Client: This site on ribonuclease H from an unclassified Bdellovibrionales bacterium combines a strand edge, which needs backbone hydrogen-bond partners, with a helix mixing charged and greasy side chains. How does an 87-residue minibinder satisfy both?

The target: MQRPNTFFVFSDGACRGNPGPGAWGTVIQNSNEKVMATLSGIEFQTTNNQMELLGAINGLKELSKLLTKNLKNAEIYIYSDSKYLVEGISKWLPSWKKRNWKKADNKAPENLALWQSLDQLNSVFKTVHFNWIKGHAGHPQNEYCDQLANDALNDAGC

The starting binder: NEAIEALEDILRSLEENLKELGPNSKVKINYDFDGIFGMLDKDDKDVMKAFSKLYDFYKKNGDYNDPEDLKKIIKLVKELIEKLKKQ

Predicted structure:
Amino acid sequence: MQRPNTFFVFSDGACRGNPGPGAWGTVIQNSNEKVMATLSGIEFQTTNNQMELLGAINGLKELSKLLTKNLKNAEIYIYSDSKYLVEGISKWLPSWKKRNWKKADNKAPENLALWQSLDQLNSVFKTVHFNWIKGHAGHPQNEYCDQLANDALNDAGC
Amino acid sequence: NEAIEALEDILRSLEENLKELGPNSKVKINYDFDGIFGMLDKDDKDVMKAFSKLYDFYKKNGDYNDPEDLKKIIKLVKELIEKLKKQ
């Protein structure tokens, strides 16, 4: 019997001011819905969109470390309430890559380094599916990510 | 062995994070050692002692930014794996 190679990543960003102190929280689960790891981080001067990107980036990065031998066989489902993240990866990022990381006006996208990190991490797995979920709609994993982010801010005195 | 596989996955992550995390890292990672506990033979005293040492240190020293704490966690994970392989 093959070991299941499907994994789930949930992430959420929080910002107290935009810009201002912010945090991200991330939950990684295996195919049996069992938590493998949780992550969080803070930035004292950041934006909500940067925290949403960092949550996804750090989730995929940690998962790549956990799965080193089986990366190219892993199918990943990422869930986020950030339309910026989900629409960016599905709509904007492909166009930016075709234009050598330039927008239609020939300027670099905002948060370029974060998008490039996300794109690189996206390529190490067999497939990464980004799915939008409605925030504050009773998704336990999304609520857990929100709690992780807010706890990180509170622990830092923000 | 399911516990060994899970611990080896965690060990790989810990070793990679030790290489990457500097003193300024603000990323906190919490691994599922509670799930590991559920996989262990509770009657194996050597395994349970090794797990308790790991779990107690991990819970007390949750700051993953300190390389010396991370090195100690890595050592304790390796010791637990070793005890499990002797089963």
């Amino acid at each position: 019997m093959q070991r299941p190679n499907t994994f789930f990543v949930f992430s959420d960003g929080a910002c107290r001011g935009n810009p201002g102190p912010g945090a991200w929280g991330t939950v990684i689960q295996n195919s049996n819905e069992k938590v493998m790891a949780t992550l969080s981080g803070i930035e004292f001067q950041t934006t909500n969109n940067q925290m949403e990107l960092l949550g996804a980036i750090n989730g995929l990065k940690e998962l790549s470390k956990l799965l080193t031998k089986n990366l190219k066989n892993a199918e990943i489902y990422i869930y986020s309430d950030s339309k910026y993240l989900v629409e960016g990866i599905s709509k904007w990022l492909p166009s930016w890559k075709k234009r050598n990381w330039k927008k239609a006006d020939n300027k670099a996208p905002e948060n370029l380094a974060l998008w490039q990190s996300l794109d690189q991490l996206n390529s190490v797995f067999k497939t990464v599916h980004f799915n939008w979920i409605k925030g504050h709609a009773g998704h336990p994993q999304n609520e857990y990510c929100d709690q992780l982010a807010n706890d990180a801010l509170n622990d830092a005195g923000c | 062995n399911e516990a060994i596989e899970a611990l080896e996955d965690i060990l790989r992550s810990l070793e990679e994070n030790l290489k990457e995390l500097g003193p300024n890292s603000k990323v906190k990672i919490n691994y599922d050692f509670d799930g590991i506990f559920g996989m262990l033979d509770k009657d194996d005293k050597d395994v349970m002692k090794a797990f308790s040492k790991l779990y107690d240190f991990y819970k007390k020293n949750g700051d993953y930014n300190d390389p010396e704490d991370l090195k100690k966690i890595i050592k304790l994970v390796k010791e637990l794996i070793e005890k499990l392989k002797k089963q």

Consultant: It pairs a strand with the target's Met36 to Ser40 stretch and lays its first helix against the target's Glu62, Lys65 and Leu66. All structures and binding changes here are computed, with none confirmed by measurement.

Client: Is the E5R/V27A/N30R/D32N variant a poorer binder than the starting design?

Consultant: Yes, it is predicted to be poorer. Binder Ala27 still meets target Trp24, the strand pairing survives, and binder Asn32 adds contact with target Val35. Arg5 loses a faint touch on target Arg3. These contacts don't explain the decline.

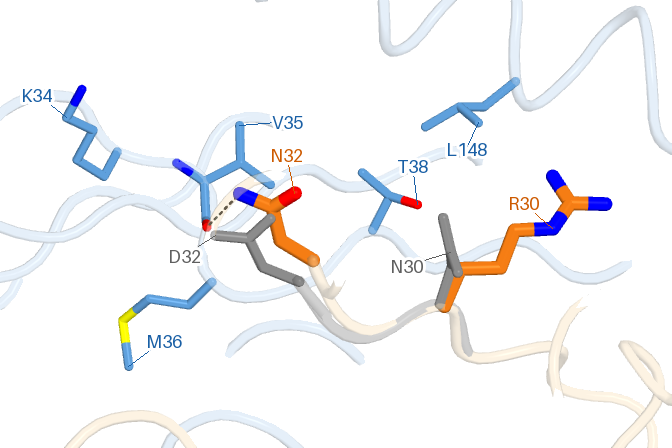
D32N and N30R near target Val35, Met36 and Thr38, with old side chains gray, new ones orange and target residues blue. In every panel, a dashed line is a polar contact in that particular model; the description keeps to bonds found in a majority of the models.

Client: G35T: keep or toss?

Consultant: Toss; predicted binding worsens. Gly35, in the binder's second helix, has no lasting contact, and threonine only grazes target Lys34 and Val35, apparently gaining too little here.

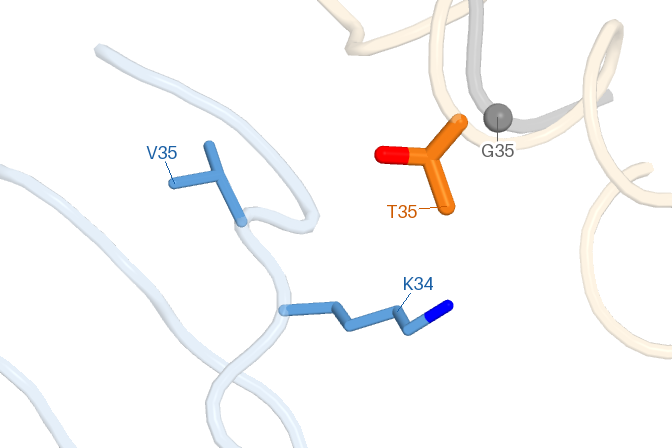
G35T beside target Lys34 and Val35.

Client: Does I10V/K26R/I29Y/D32Y weaken the hold?

Consultant: Yes, the predicted hold is greatly reduced, with no reliable placement of the binder. Its Ile29 originally rests against target Leu39 and Glu62, and its Asp32 against Met36. Tyrosines may crowd those spots, but no edit is isolated.

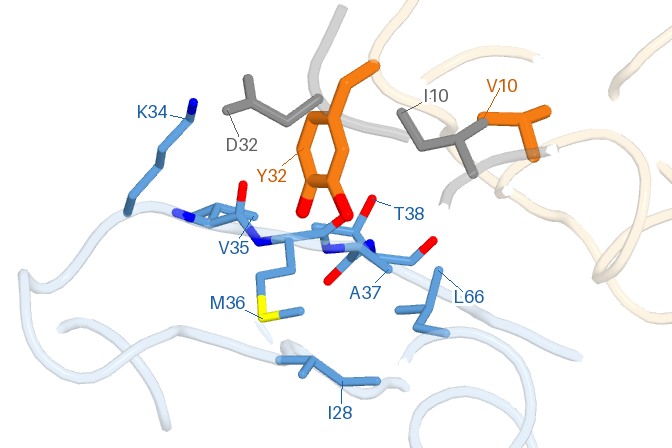
D32Y and I10V with target Val35, Met36 and Leu66.

Client: Is K28S/N30T/Y31L a poorer binder than the running best?

Consultant: Yes, poorer in the prediction. Binder positions 28 and 30 keep their backbone bonds to target Ser40 and Thr38. Leu31 contacts only target Ala37, whereas tyrosine also brushes Met36, Glu62 and Leu66, so the ring's reach may matter.

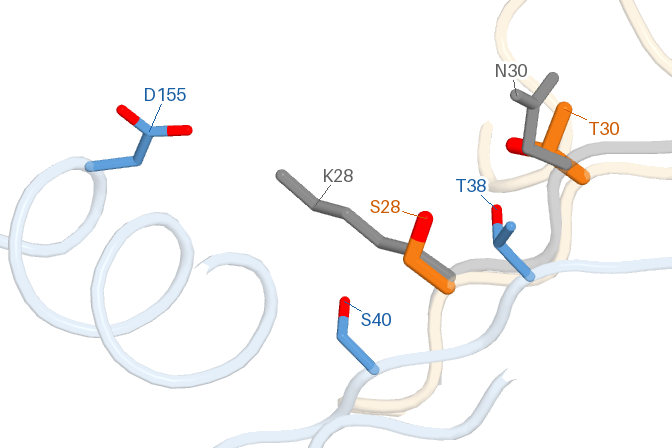
K28S and N30T opposite target Ser40 and Thr38.

Client: Keep or toss D9T/S13I/N30Y/G35D?

Consultant: Toss; computed binding worsens sharply. Binder position 9 loses its salt bridge to target Arg3, and Ile13 cannot make serine's hydrogen bond to target Glu62. The binder shifts, with Tyr30 bonding to the backbone of target Met36 instead of Thr38.

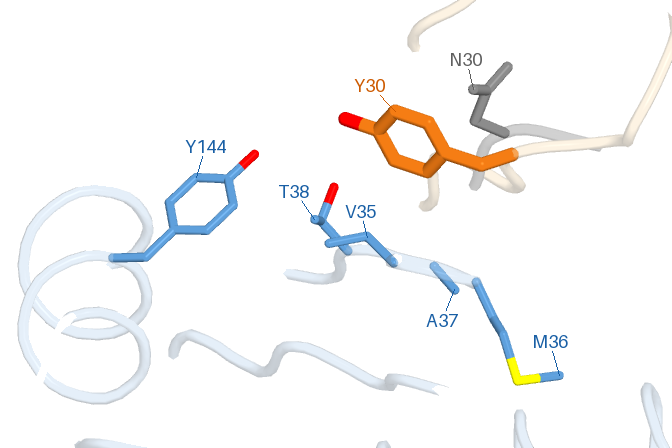
N30Y near target Met36 and Thr38, with the old binder laid onto the new pose.

Client: Does D32W loosen the grip?

Consultant: Yes, the modelled grip is much looser. Tryptophan in this binder loop keeps the Met36 contacts and adds target Lys34 and Val35. However, binder Arg12 loses its bond to target Leu66, and Ser13 its packing against Lys65. The bulk may lever the helix away.

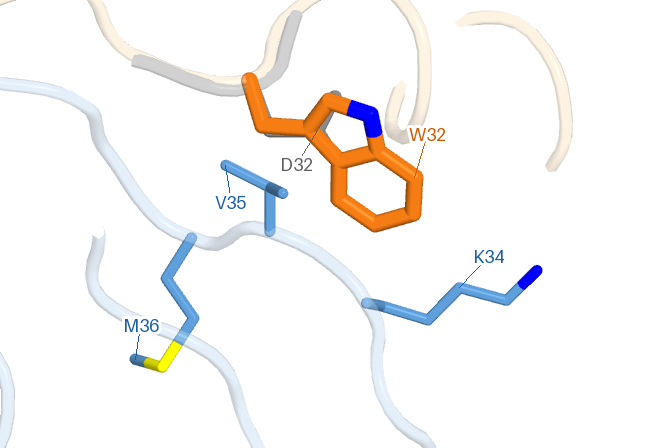
D32W beside target Lys34, Val35 and Met36.

Client: Is D9M/R12N/N17H a poorer binder?

Consultant: No, it is predicted to be better, and becomes the running best. On the binder's first helix, Met9 trades the Arg3 salt bridge for hydrophobic contact with target Leu66. Asn12 settles against target Thr68, removing a positive charge near Lys69. His17 preserves bonds to target Glu62 and Lys65. Better packing and less repulsion plausibly both help.

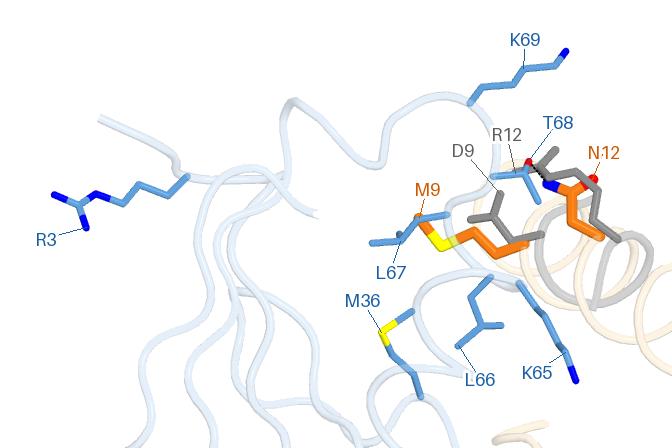
R12N and D9M near target Arg3, Leu66, Thr68 and Lys69.

Client: N12M/K26E/N30W: keep or toss?

Consultant: Toss; expected binding falls steeply. Binder Met12 leaves target Thr68 for Lys69 and lacks asparagine's polar amide. Glu26 stays marginal and Trp30 keeps its backbone bond, so position 12 is a suspect, though unproven.

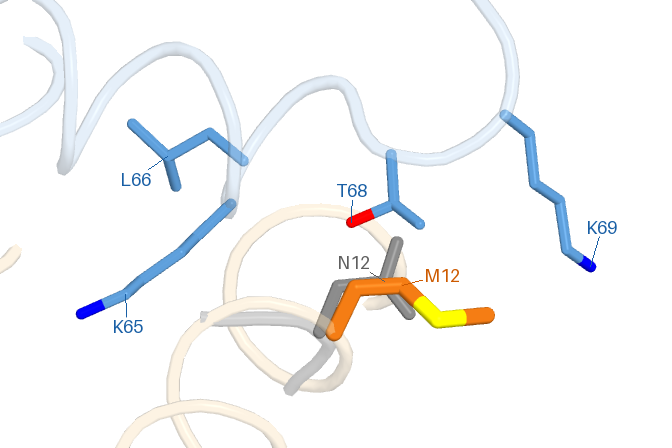
N12M near target Thr68 and Lys69.

Client: Does A6I reduce the hold?

Consultant: No, the predicted hold is firmer, so it is carried forward. The binder's alanine has no stable contact, while isoleucine just reaches target Asn30 and Met36. Binder Glu2 also gains hydrogen bonds to target Asn30 and Asn32, suggesting that the larger side chain seats this end of the helix.

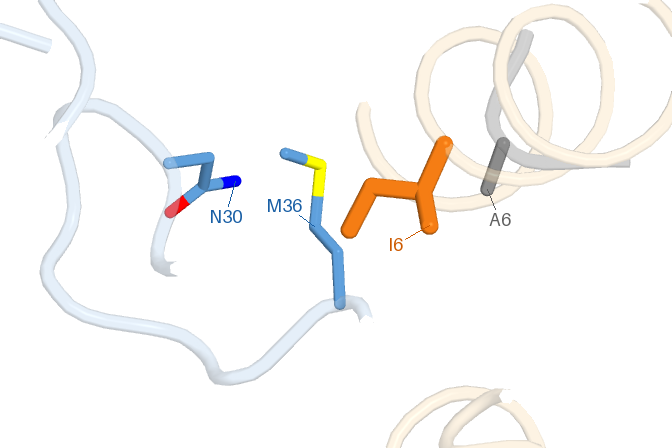
A6I beside target Asn30 and Met36.

Client: Is E2D/E16K/E20K/V27G a poorer binder?

Consultant: Yes, far poorer by prediction. The binder's shorter Asp2 loses those new bonds, and Gly27 gives up target Trp24 and Leu39. Lysines at 16 and 20 bring positive charge toward target Lys65, and the salt bridge from 20 disappears. Any of these could hurt.

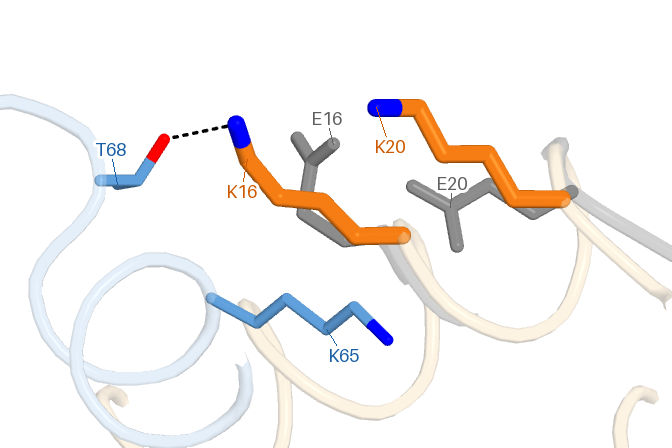
E16K and E20K near target Lys65 and Thr68.

Client: Keep or toss E20D/N30H/N65L?

Consultant: Either; predicted binding is about the same, and the running best stays. Binder Asp20 still pairs with target Lys65, His30 keeps the backbone bond to target Thr38, and binder position 65 remains outside the interface.

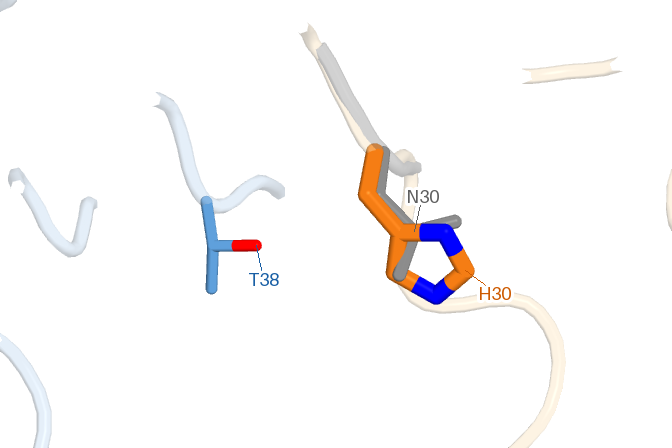
N30H opposite target Thr38.

Client: Does I29V weaken the hold?

Consultant: No, the computed hold is essentially unaffected, and isoleucine stays. Valine on the binder's strand retains target Leu39 but loses Glu62, while binder Val27 slips off Leu39. A slightly smaller branched hydrophobe seems sufficient.

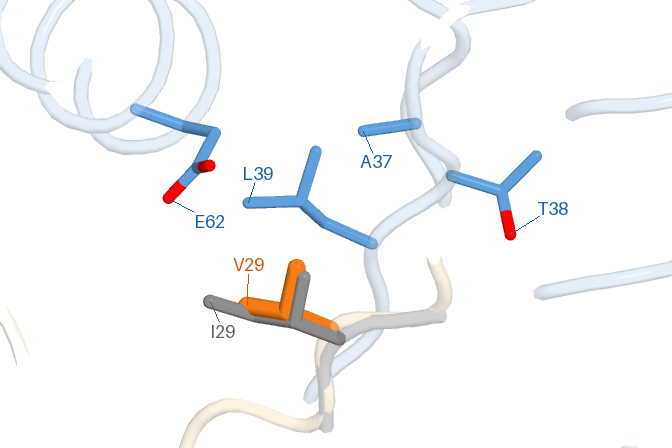
I29V near target Leu39 and Glu62.

Client: Is N12Q/N30L/Y31L a poorer binder?

Consultant: Yes, it is modelled as much poorer. Binder Asn12 bonds to the backbone of target Leu66 in the running best, and the longer glutamine doesn't. Leu31 abandons target Ala37 and Glu62, and binder Asp32 loses its backbone bond to Met36. Helix and strand both suffer, despite Leu30 adding contact with target Thr38.

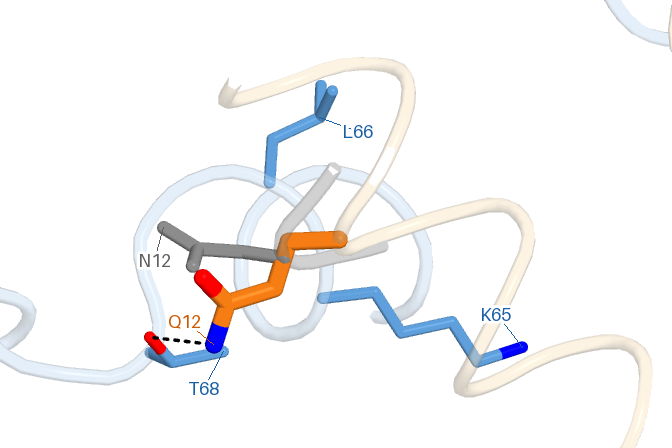
N12Q near target Leu66 and Thr68.

Client: E2K/I6F/S13T/E20M: keep or toss?

Consultant: Toss; predicted binding is far worse, and no dependable pose emerges. The binder loses the acids that engage target Asn30, Asn32 and Lys65, while positions 6 and 13 grow bulkier. Without a pose, the cause stays uncertain.

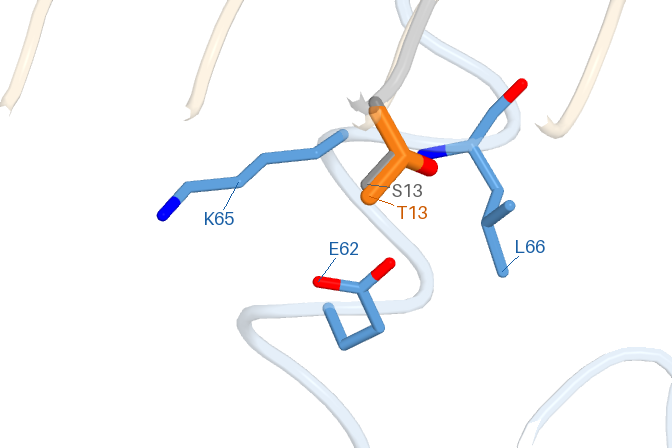
S13T near target Glu62, Lys65 and Leu66, with the variant laid onto the earlier design's pose.

Client: Does G22D/N30H/Y31F/G35T loosen the grip?

Consultant: No, the predicted grip tightens, making this the running best. Binder Phe31 gives up tyrosine's hydrogen bond to target Glu62 but lies against both Glu62 and Ala37. His30 keeps the strand pairing, and Asp22 stays clear. Thr35 now contacts target Lys34 and bonds to the Val35 backbone. G35T alone fared worse earlier, so its value may depend on its surroundings; no single edit earns the credit.

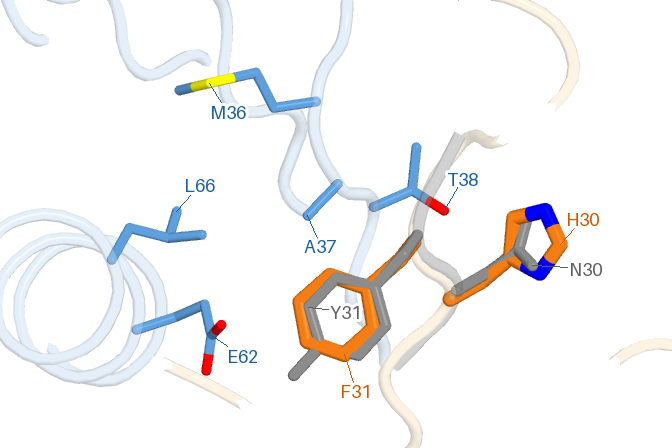
Y31F and N30H near target Ala37, Thr38 and Glu62.

Client: Is E2D/S13N/D32E a poorer binder?

Consultant: Yes, far poorer in the model. Binder Asp2 again misses target Asn30 and Asn32. Asn13 adds a bond to the backbone of target Glu62, and Glu32 keeps its Met36 bond, but binder Ile6 leaves Met36 and Asn12 loses Leu66 and Thr68. The larger side chains may unseat the helix.

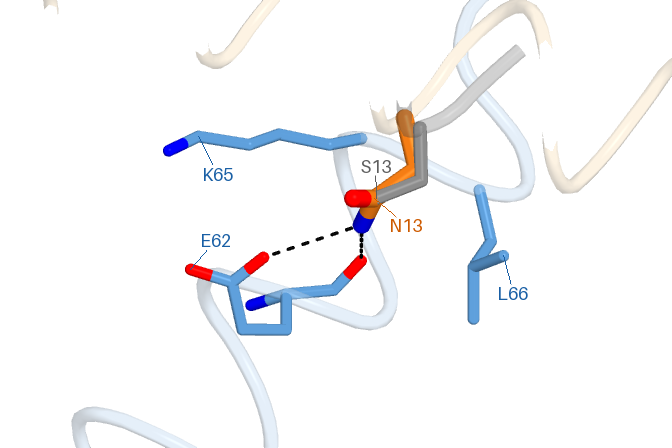
S13N beside target Glu62, Lys65 and Leu66.

Client: Which design comes out best overall?

Consultant: The one carrying A6I/D9M/R12N/N17H/G22D/N30H/Y31F/G35T, predicted to bind far better than the start, with a confidently modelled interface.

Its sequence: NEAIEILEMILNSLEEHLKELDPNSKVKIHFDFDTIFGMLDKDDKDVMKAFSKLYDFYKKNGDYNDPEDLKKIIKLVKELIEKLKKQ

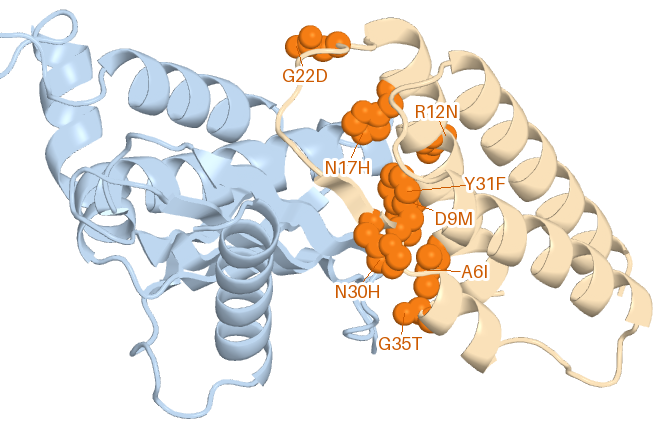
The whole final complex, with the target pale blue, the binder pale orange and side chains that differ from the start as orange spheres.

Client: So what does this target want?

Consultant: Along the binder's first helix, the predictions favor glutamate at 2 for target Asn30 and Asn32, and hydrophobic Ile6 and Met9 against target Met36, with Met9 also reaching Phe7 and Leu66. They favor compact polar Asn12 and Ser13 for the target's Leu66 backbone and Glu62, a hydrogen-bonding residue at 17, and an acid at 20 facing Lys65.

Along the strand, they favor backbone pairing from binder positions 28, 30 and 32, with branched hydrophobes at 27 and 29 for target Trp24 and Leu39, and an aromatic ring at 31 over Ala37.

They disfavor bulk at 32, most clearly tryptophan. On the weaker evidence of combined edits, they also disfavor shortening Glu2, enlarging Asn12 or Ser13, leucine at 31, and positive charge facing target Lys65.